# Side-chain swaps in a minibinder against UPF0215 protein ENV32_05800

The target is UPF0215 protein ENV32_05800, from the TACK group.

Target sequence: MKVKASKKAIRALGVAESFRRDSAKAFLAGVVMRSDLLIDGFSFAYTTISGDDATSSVISLYKSLGREDVNLIMISGTVISMYNIVDVNKVFEETGKPVLALTYRSSKGIEEAIKKYFPNNWEGKIEAYRRLGPRKEIKLKTGFKVFVRNIGIDDFDSRLILNRFTVFGRIPEPIRVARLIARSLASSIKKFE

Starting binder: DELEELVKAAKNDIEEFKKIAKEFKKSPEQRLELNLAIAFFFKENGRMPREDLIALVNIIQSS

Folding the sequences together gives this model.
């Protein structure tokens, strides 16, 4: 399916994660945002800190919406919840929706850290990390730079879509809102009355 | 169920949803139910500006 970056309405599923340090699980929040910045969808899921379930959690979050009118998925990061890898290719394969995964800093990679922190079972995580493929640097209309993995959508349309959803800074609104919600949800698990 | 019925009746009236959230956020279970009600609101074709969703979630999380 092609995403058309024309003036037609576009719906992005923004996905972001948050967790408290002393939790075994993180919240994954998703909002469906139209290109006019109205929200018309909301879903959440969990990931396991240091686990391997991030990919299935993103897919489940999308599928729980029960919608066919989402045009693309914007994900904040691909290494989340302490080395839980989101395989963006599998997300595309399983949902049929183009994926834009954003990171904000240049990096030498994390393979050494994975081997250090998972000395007895790092092989699967490194394989998943390598399957992510390369990032591309994109300069947004706001003057800020982001690093993008775009699956199922080309570089030109990726830039147009990111610019349509970015009001200022380097964080597109679907991701910014999803992150704020994820943080709010994560804090609530800790404060039982 | 009763909460879902109230949210359904407040469909497309964000200020009424906020009022309901203020009344029914007394326990962790009620806060979880209100978050599920947000999902139901959107499932019933609700929509809102992004600022209203943020405000609603903040109301639910405040104690």
């Amino acid at each position: 399916m092609k995403v058309k970056a024309s003036k037609k309405a576009i719906r992005a599923l923004g996905v972001a994660e948050s967790f408290r340090r002393d939790s075994a699980k993180a919240f994954l929040a998703g909002v469906v945002m139209r290109s006019d910045l109205l929200i018309d969808g909301f879903s959440f899921a969990y990931t396991t800190i240091s686990g391997d379930d991030a990919t299935s959690s993103v897919i489940s979050l999308y599928k729980s919406l029960g919608r066919e009118d989402v045009n693309l998925i914007m994900i904040s990061g691909t290494v989340i919840s302490m080395y839980n890898i989101v395989d963006v290719n599998k997300v595309f394969e399983e949902t049929g929706k183009p994926v834009l995964a954003l990171t904000y800093r240049s990096s030498k990679g994390i393979e050494e850290a994975i081997k250090k922190y998972f000395p007895n079972n790092w092989e699967g995580k490194i394989e998943a990390y390598r399957r992510l493929g390369p990032r591309k640097e994109i300069k947004l209309k706001t003057g800020f730079k982001v690093f993008v993995r775009n699956i199922g959508i080309d570089d030109f349309d990726s830039r147009l879509i990111l610019n349509r959803f970015t009001v200022f800074g380097r964080i597109p609104e679907p991701i910014r809102v999803a992150r704020l919600i994820a943080r709010s949800l994560a804090s609530s698990i800790k404060k039982f009355e | 169920d009763e909460l879902e019925e109230l949210v359904k009746a407040a469909k497309n009236d964000i200020e009424e949803f906020k009022k309901i959230a203020k009344e029914f956020k007394k326990s962790p279970e009620q806060r979880l139910e209100l978050n599920l009600a947000i999902a139901f609101f959107f499932k019933e074709n609700g929509r809102m500006p992004r600022e209203d969703l943020i405000a609603l979630v903040n109301i639910i999380q405040s104690s």

Nothing here has been assayed: all structures and effects on binding are computed predictions.

## 1. M48→W

Binder loop residue M48 makes a backbone-to-backbone hydrogen bond with target I39. Engineered into the starting design, M48→W is predicted to loosen binding greatly. The mutant has no reliable pose, so its contacts are unknown; the bulky indole may not fit this loop. M48 stays.

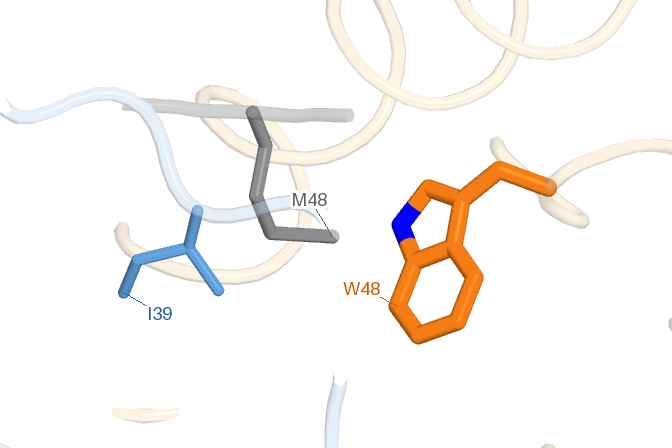
M48→W laid onto the earlier design's pose, with the old side chain gray, the new one orange and target I39 blue. Each close-up shows one of several predicted models, with close polar atoms joined by dashes; a bond that most other predictions lack is treated as absent in the text.

## 2. L32→F

L32, in binder helix 3, has no consistent contact with the target. When L32→F is modeled, the complex is stabilized. F32 packs against target F44, probably because the larger ring reaches an aromatic surface that leucine misses. Binder P28, N35 and K43 also gain contacts with target K190, F44 and S64, respectively. This mutant becomes the working design.

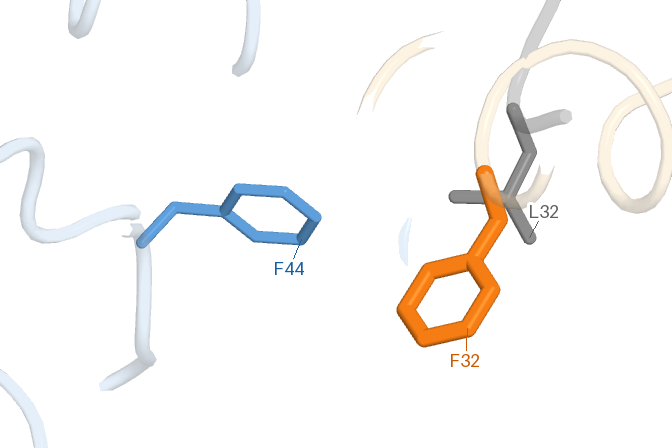
L32→F beside target F44.

## 3. N35→F

In the working design, helix 3 residue N35 rests against target F44. When you put N35→F into the binder, predicted affinity rises. F35 packs on target F42, S184, L185 and I189, a largely nonpolar patch that likely suits a phenyl ring better than an amide. Binder R31 gains a hydrogen bond to target S188 and F32 reaches target I189, while binder P28, V57 and N58 lose contacts. The swap is carried forward alongside F32.

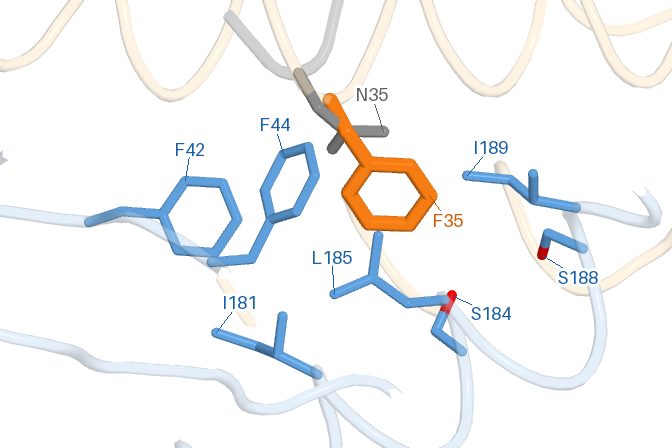
N35→F among target F42, F44, S184, L185 and I189.

## 4. R50→M

R50, in binder helix 4, packs on target M33, L37, I39 and E173, forming a salt bridge with E173 despite the like charge of nearby target R176. With R50→M, predicted binding goes down. Methionine keeps that packing, adds target V177 and makes a backbone hydrogen bond to L37, but these apparently cannot replace the salt bridge. R50 stays.

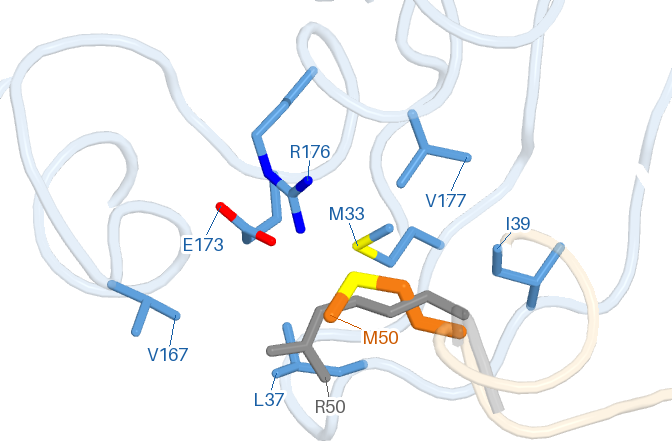
R50→M near target M33, L37, I39, E173 and V177.

## 5. M48→H

Binder M48 meets the target through its backbone bond to I39. If you make M48→H, binding is expected to fall. That bond survives and binder R47 gains packing on target R34, but R31, F42 and K43 in helix 3 lose contacts. Taken with the tryptophan mutant, this suggests the loop accommodates a flexible chain better than a ring. M48 is kept.

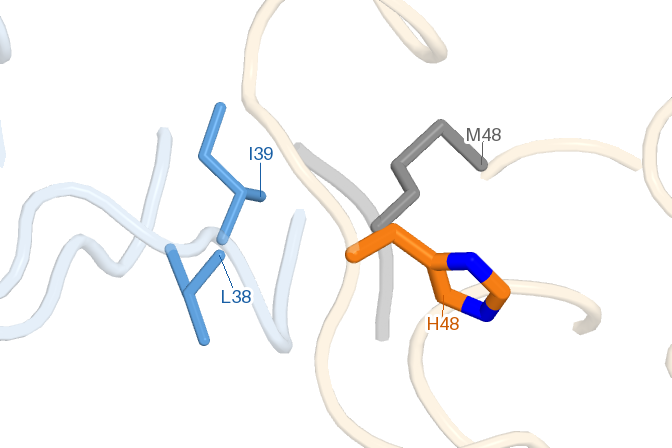
M48→H beside target L38 and I39.

## 6. L36→H

Helix 3 residue L36 lies against target F44. Between the working design and the L36→H mutant, neither is clearly the better predicted binder. Histidine also packs on F44, which may explain the tolerance, although binder F35 loses touch with target F42. The working design keeps leucine.

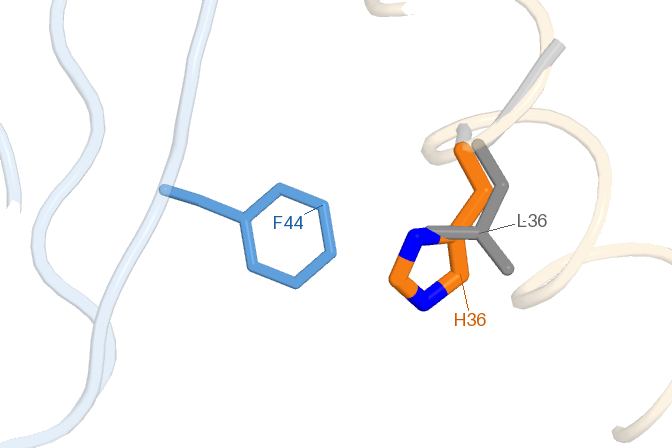
L36→H beside target F44.

## 7. Q61→D

Q61, in binder helix 4, packs on target S184 and hydrogen-bonds to S187. Engineered into the working design, Q61→D roughly preserves predicted binding. Aspartate makes the same contacts, though binder V57 loses its backbone bond to S184. Either polar side chain seems to satisfy these serines, and Q61 remains.

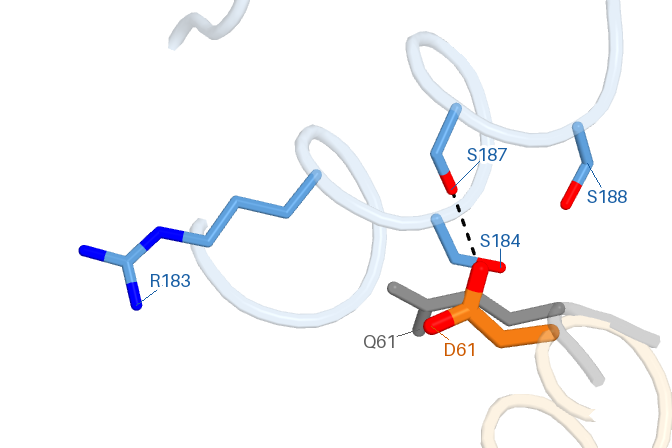
Q61→D near target S184 and S187.

## 8. R31→L

Helix 3 residue R31 lies on target S188 and hydrogen-bonds to its backbone. When R31→L is modeled, the complex is strongly destabilized. No dependable binding geometry emerges. Leucine's side chain cannot donate a hydrogen bond, so its introduction plausibly removes an anchor on this target helix. R31 is retained.

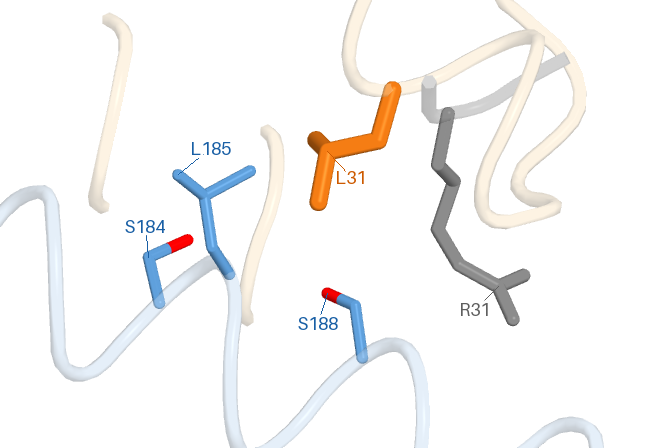
R31→L near target S184, L185 and S188.

## 9. R50→L

Binder R50 runs past target M33, L37 and I39 and pairs with E173. When you put R50→L into the binder, predicted affinity falls sharply. The mutant cannot be placed on the target with confidence. Leucine lacks the charge, as methionine does, and its shorter, branched shape may also pack less well here. The swap is dropped.

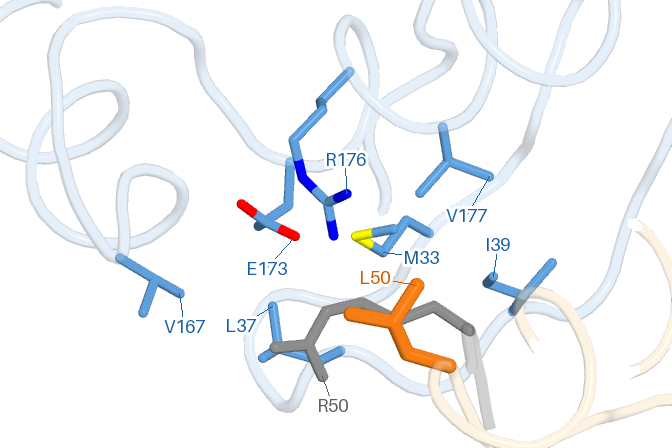
R50→L near target M33, L37, I39 and E173.

## 10. K43→L

K43, in binder helix 3, hydrogen-bonds to the backbone of target S64. With K43→L, predicted binding drops steeply. The model finds no convincing pose. A likely reason is that leucine offers neither lysine's reach nor its amino group to the exposed backbone. K43 stays.

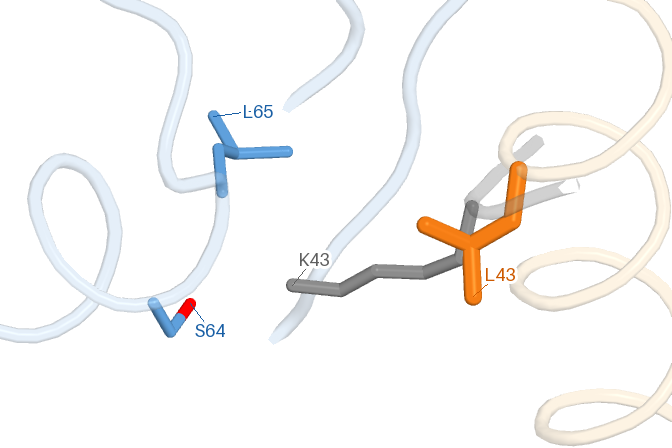
K43→L laid onto the earlier design's pose, near target S64 and L65.

## 11. D1→M

D1, in the binder's N-terminal loop, makes no lasting target contact. If you make D1→M, predicted binding stays about the same. Methionine does not engage the target either, which probably explains why removing the charge matters so little. The working design is unchanged.

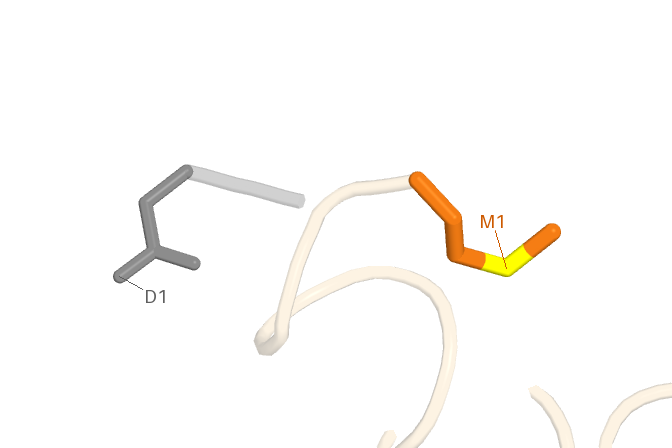
D1→M with the old binder laid onto the new pose and no target residue close enough to draw.

## 12. I54→S

Helix 4 residue I54 packs on target V177 and L180. Of the working design and the I54→S mutant, the working design is by far the better predicted binder. Serine only grazes target R176 and L180. Binder F32 picks up target F192, but R31, F35 and K43 lose contacts. The small polar side chain presumably leaves a hydrophobic patch uncovered, and I54 is kept.

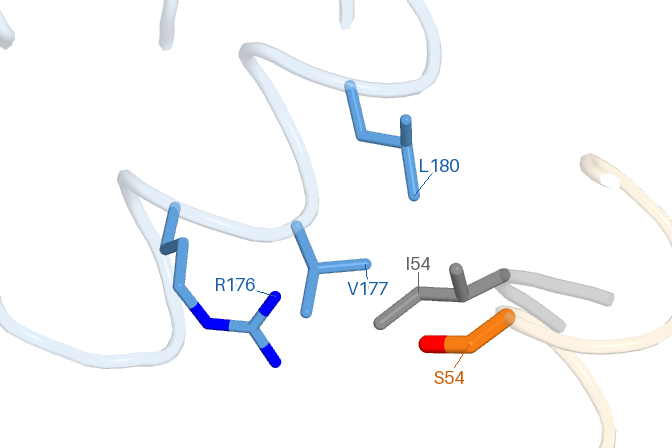
I54→S near target R176, V177 and L180.

## 13. F42→E

Binder F42, in helix 3, covers the target strand formed by I39, D40, G41 and F42. Engineered into the working design, F42→E is predicted to weaken binding severely. No trustworthy pose results. Glutamate would remove the ring's broad packing and put a negative charge near target D40, both plausible costs. The phenylalanine stays.

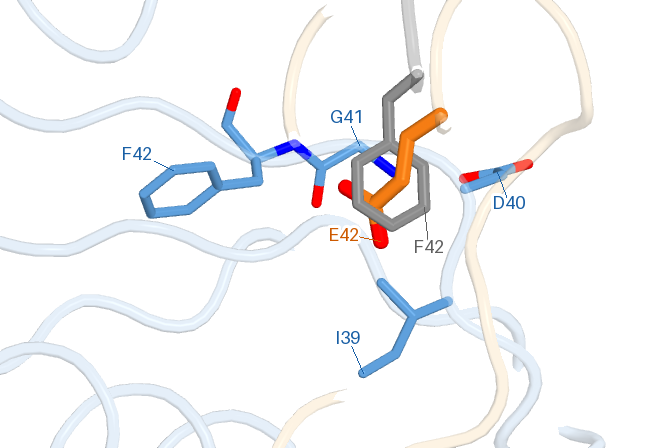
Binder F42→E laid onto the earlier design's pose, beside target I39, D40, G41 and F42.

## 14. I60→T

I60, in binder helix 4, only brushes target S188. When I60→T is modeled, the complex is destabilized. Threonine hydrogen-bonds to target S184 and S188, while binder R31 loses its packing on S188. The new contacts do not explain the decline; perhaps they barely repay the cost of shedding water. I60 is retained.

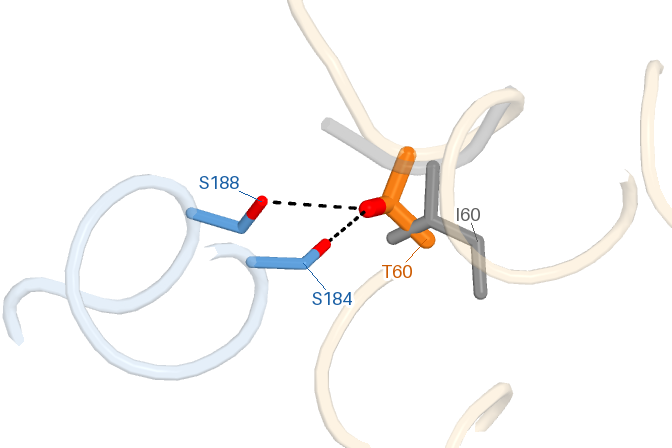
I60→T beside target S184 and S188.

## 15. L53→F

Helix 4 residue L53 sits against target I39 and I181. When you put L53→F into the binder, predicted affinity roughly holds. The ring keeps both contacts and also reaches target F42. This nonpolar site appears to have room for more bulk without rewarding it, so L53 remains.

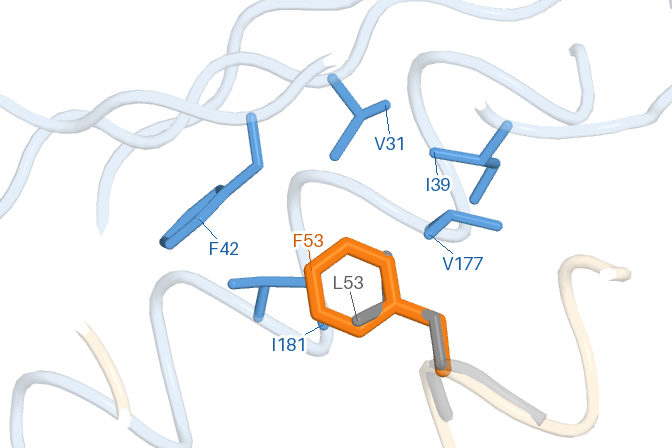
L53→F among target I39, F42 and I181.

## 16. R50→S

Binder R50 combines packing on target M33, L37 and I39 with its salt bridge to E173. With R50→S, predicted binding falls a long way. Serine hydrogen-bonds to the L37 backbone and still touches I39, but loses M33 and E173, and binder R47 comes near the like charge of target R11. Together, the swaps here suggest that both arginine's charge and its length matter. R50 stays.

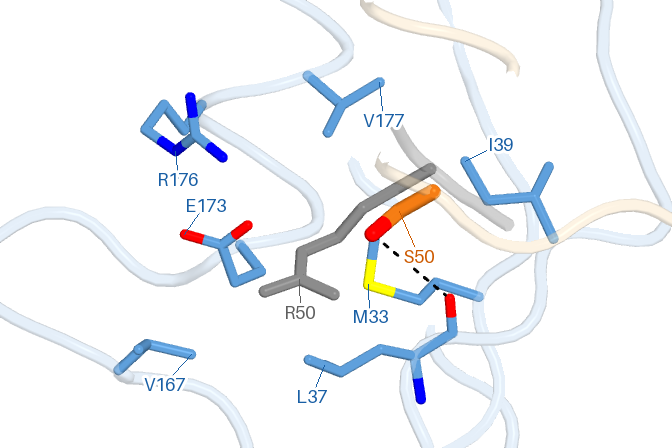
R50→S near target M33, L37, I39 and E173.

## 17. A39→F

Binder A39, in helix 3, packs on target F42. If you make A39→F, binding is expected to go down markedly. The mutant's placement on the target is too uncertain to read contacts from. Alanine may already fill the available space, so that a ring would push the surfaces apart. A39 is kept.

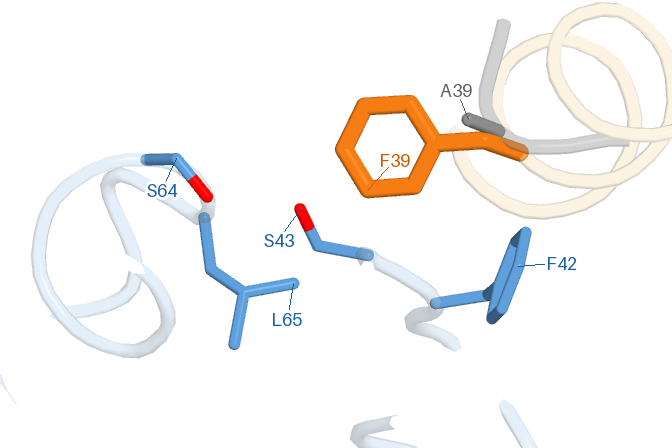
Binder A39→F laid onto the earlier design's pose, near target F42, S43, S64 and L65.

## The final design and what the target favors

The best design overall carries L32→F and N35→F. It has a confidently modeled interface and is predicted to bind far better than the starting binder.

Final binder: DELEELVKAAKNDIEEFKKIAKEFKKSPEQRFELFLAIAFFFKENGRMPREDLIALVNIIQSS

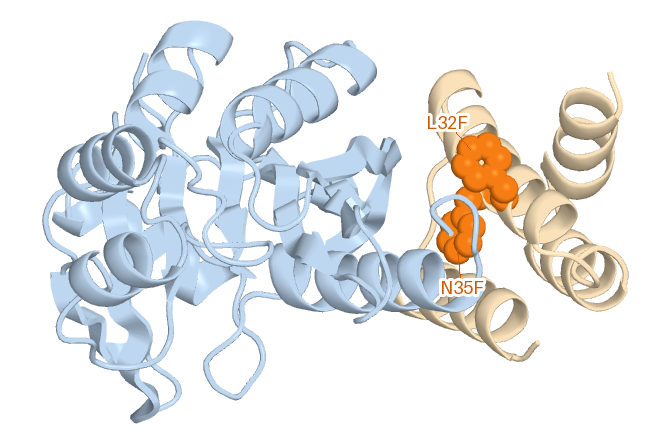
The final complex, with the target pale blue, the binder pale orange and the side chains that differ from the start as orange spheres.

The predictions favor a hydrophobic center carried by binder helices 3 and 4. Phenylalanines at binder positions 32 and 35 cover target F42, F44, L185 and I189, while binder F42 lies over the target strand from I39 to F42. Position 39 appears to need a small side chain, and position 54 a sizeable nonpolar one against target V177 and L180.

Around this center, the models prefer long, basic side chains: binder R31 and K43 for the backbone at target S188 and S64, and R50 for the salt bridge to target E173. Binder positions 1, 36, 53 and 61 tolerate the swaps tried without clear gain.

The predictions argue against uncharged replacements at binder positions 31, 43 and 50, rings at 39 or 48, glutamate at 42, and small polar residues at 54 or 60. Extra contacts alone do not ensure better predicted binding, as T60 and F53 show.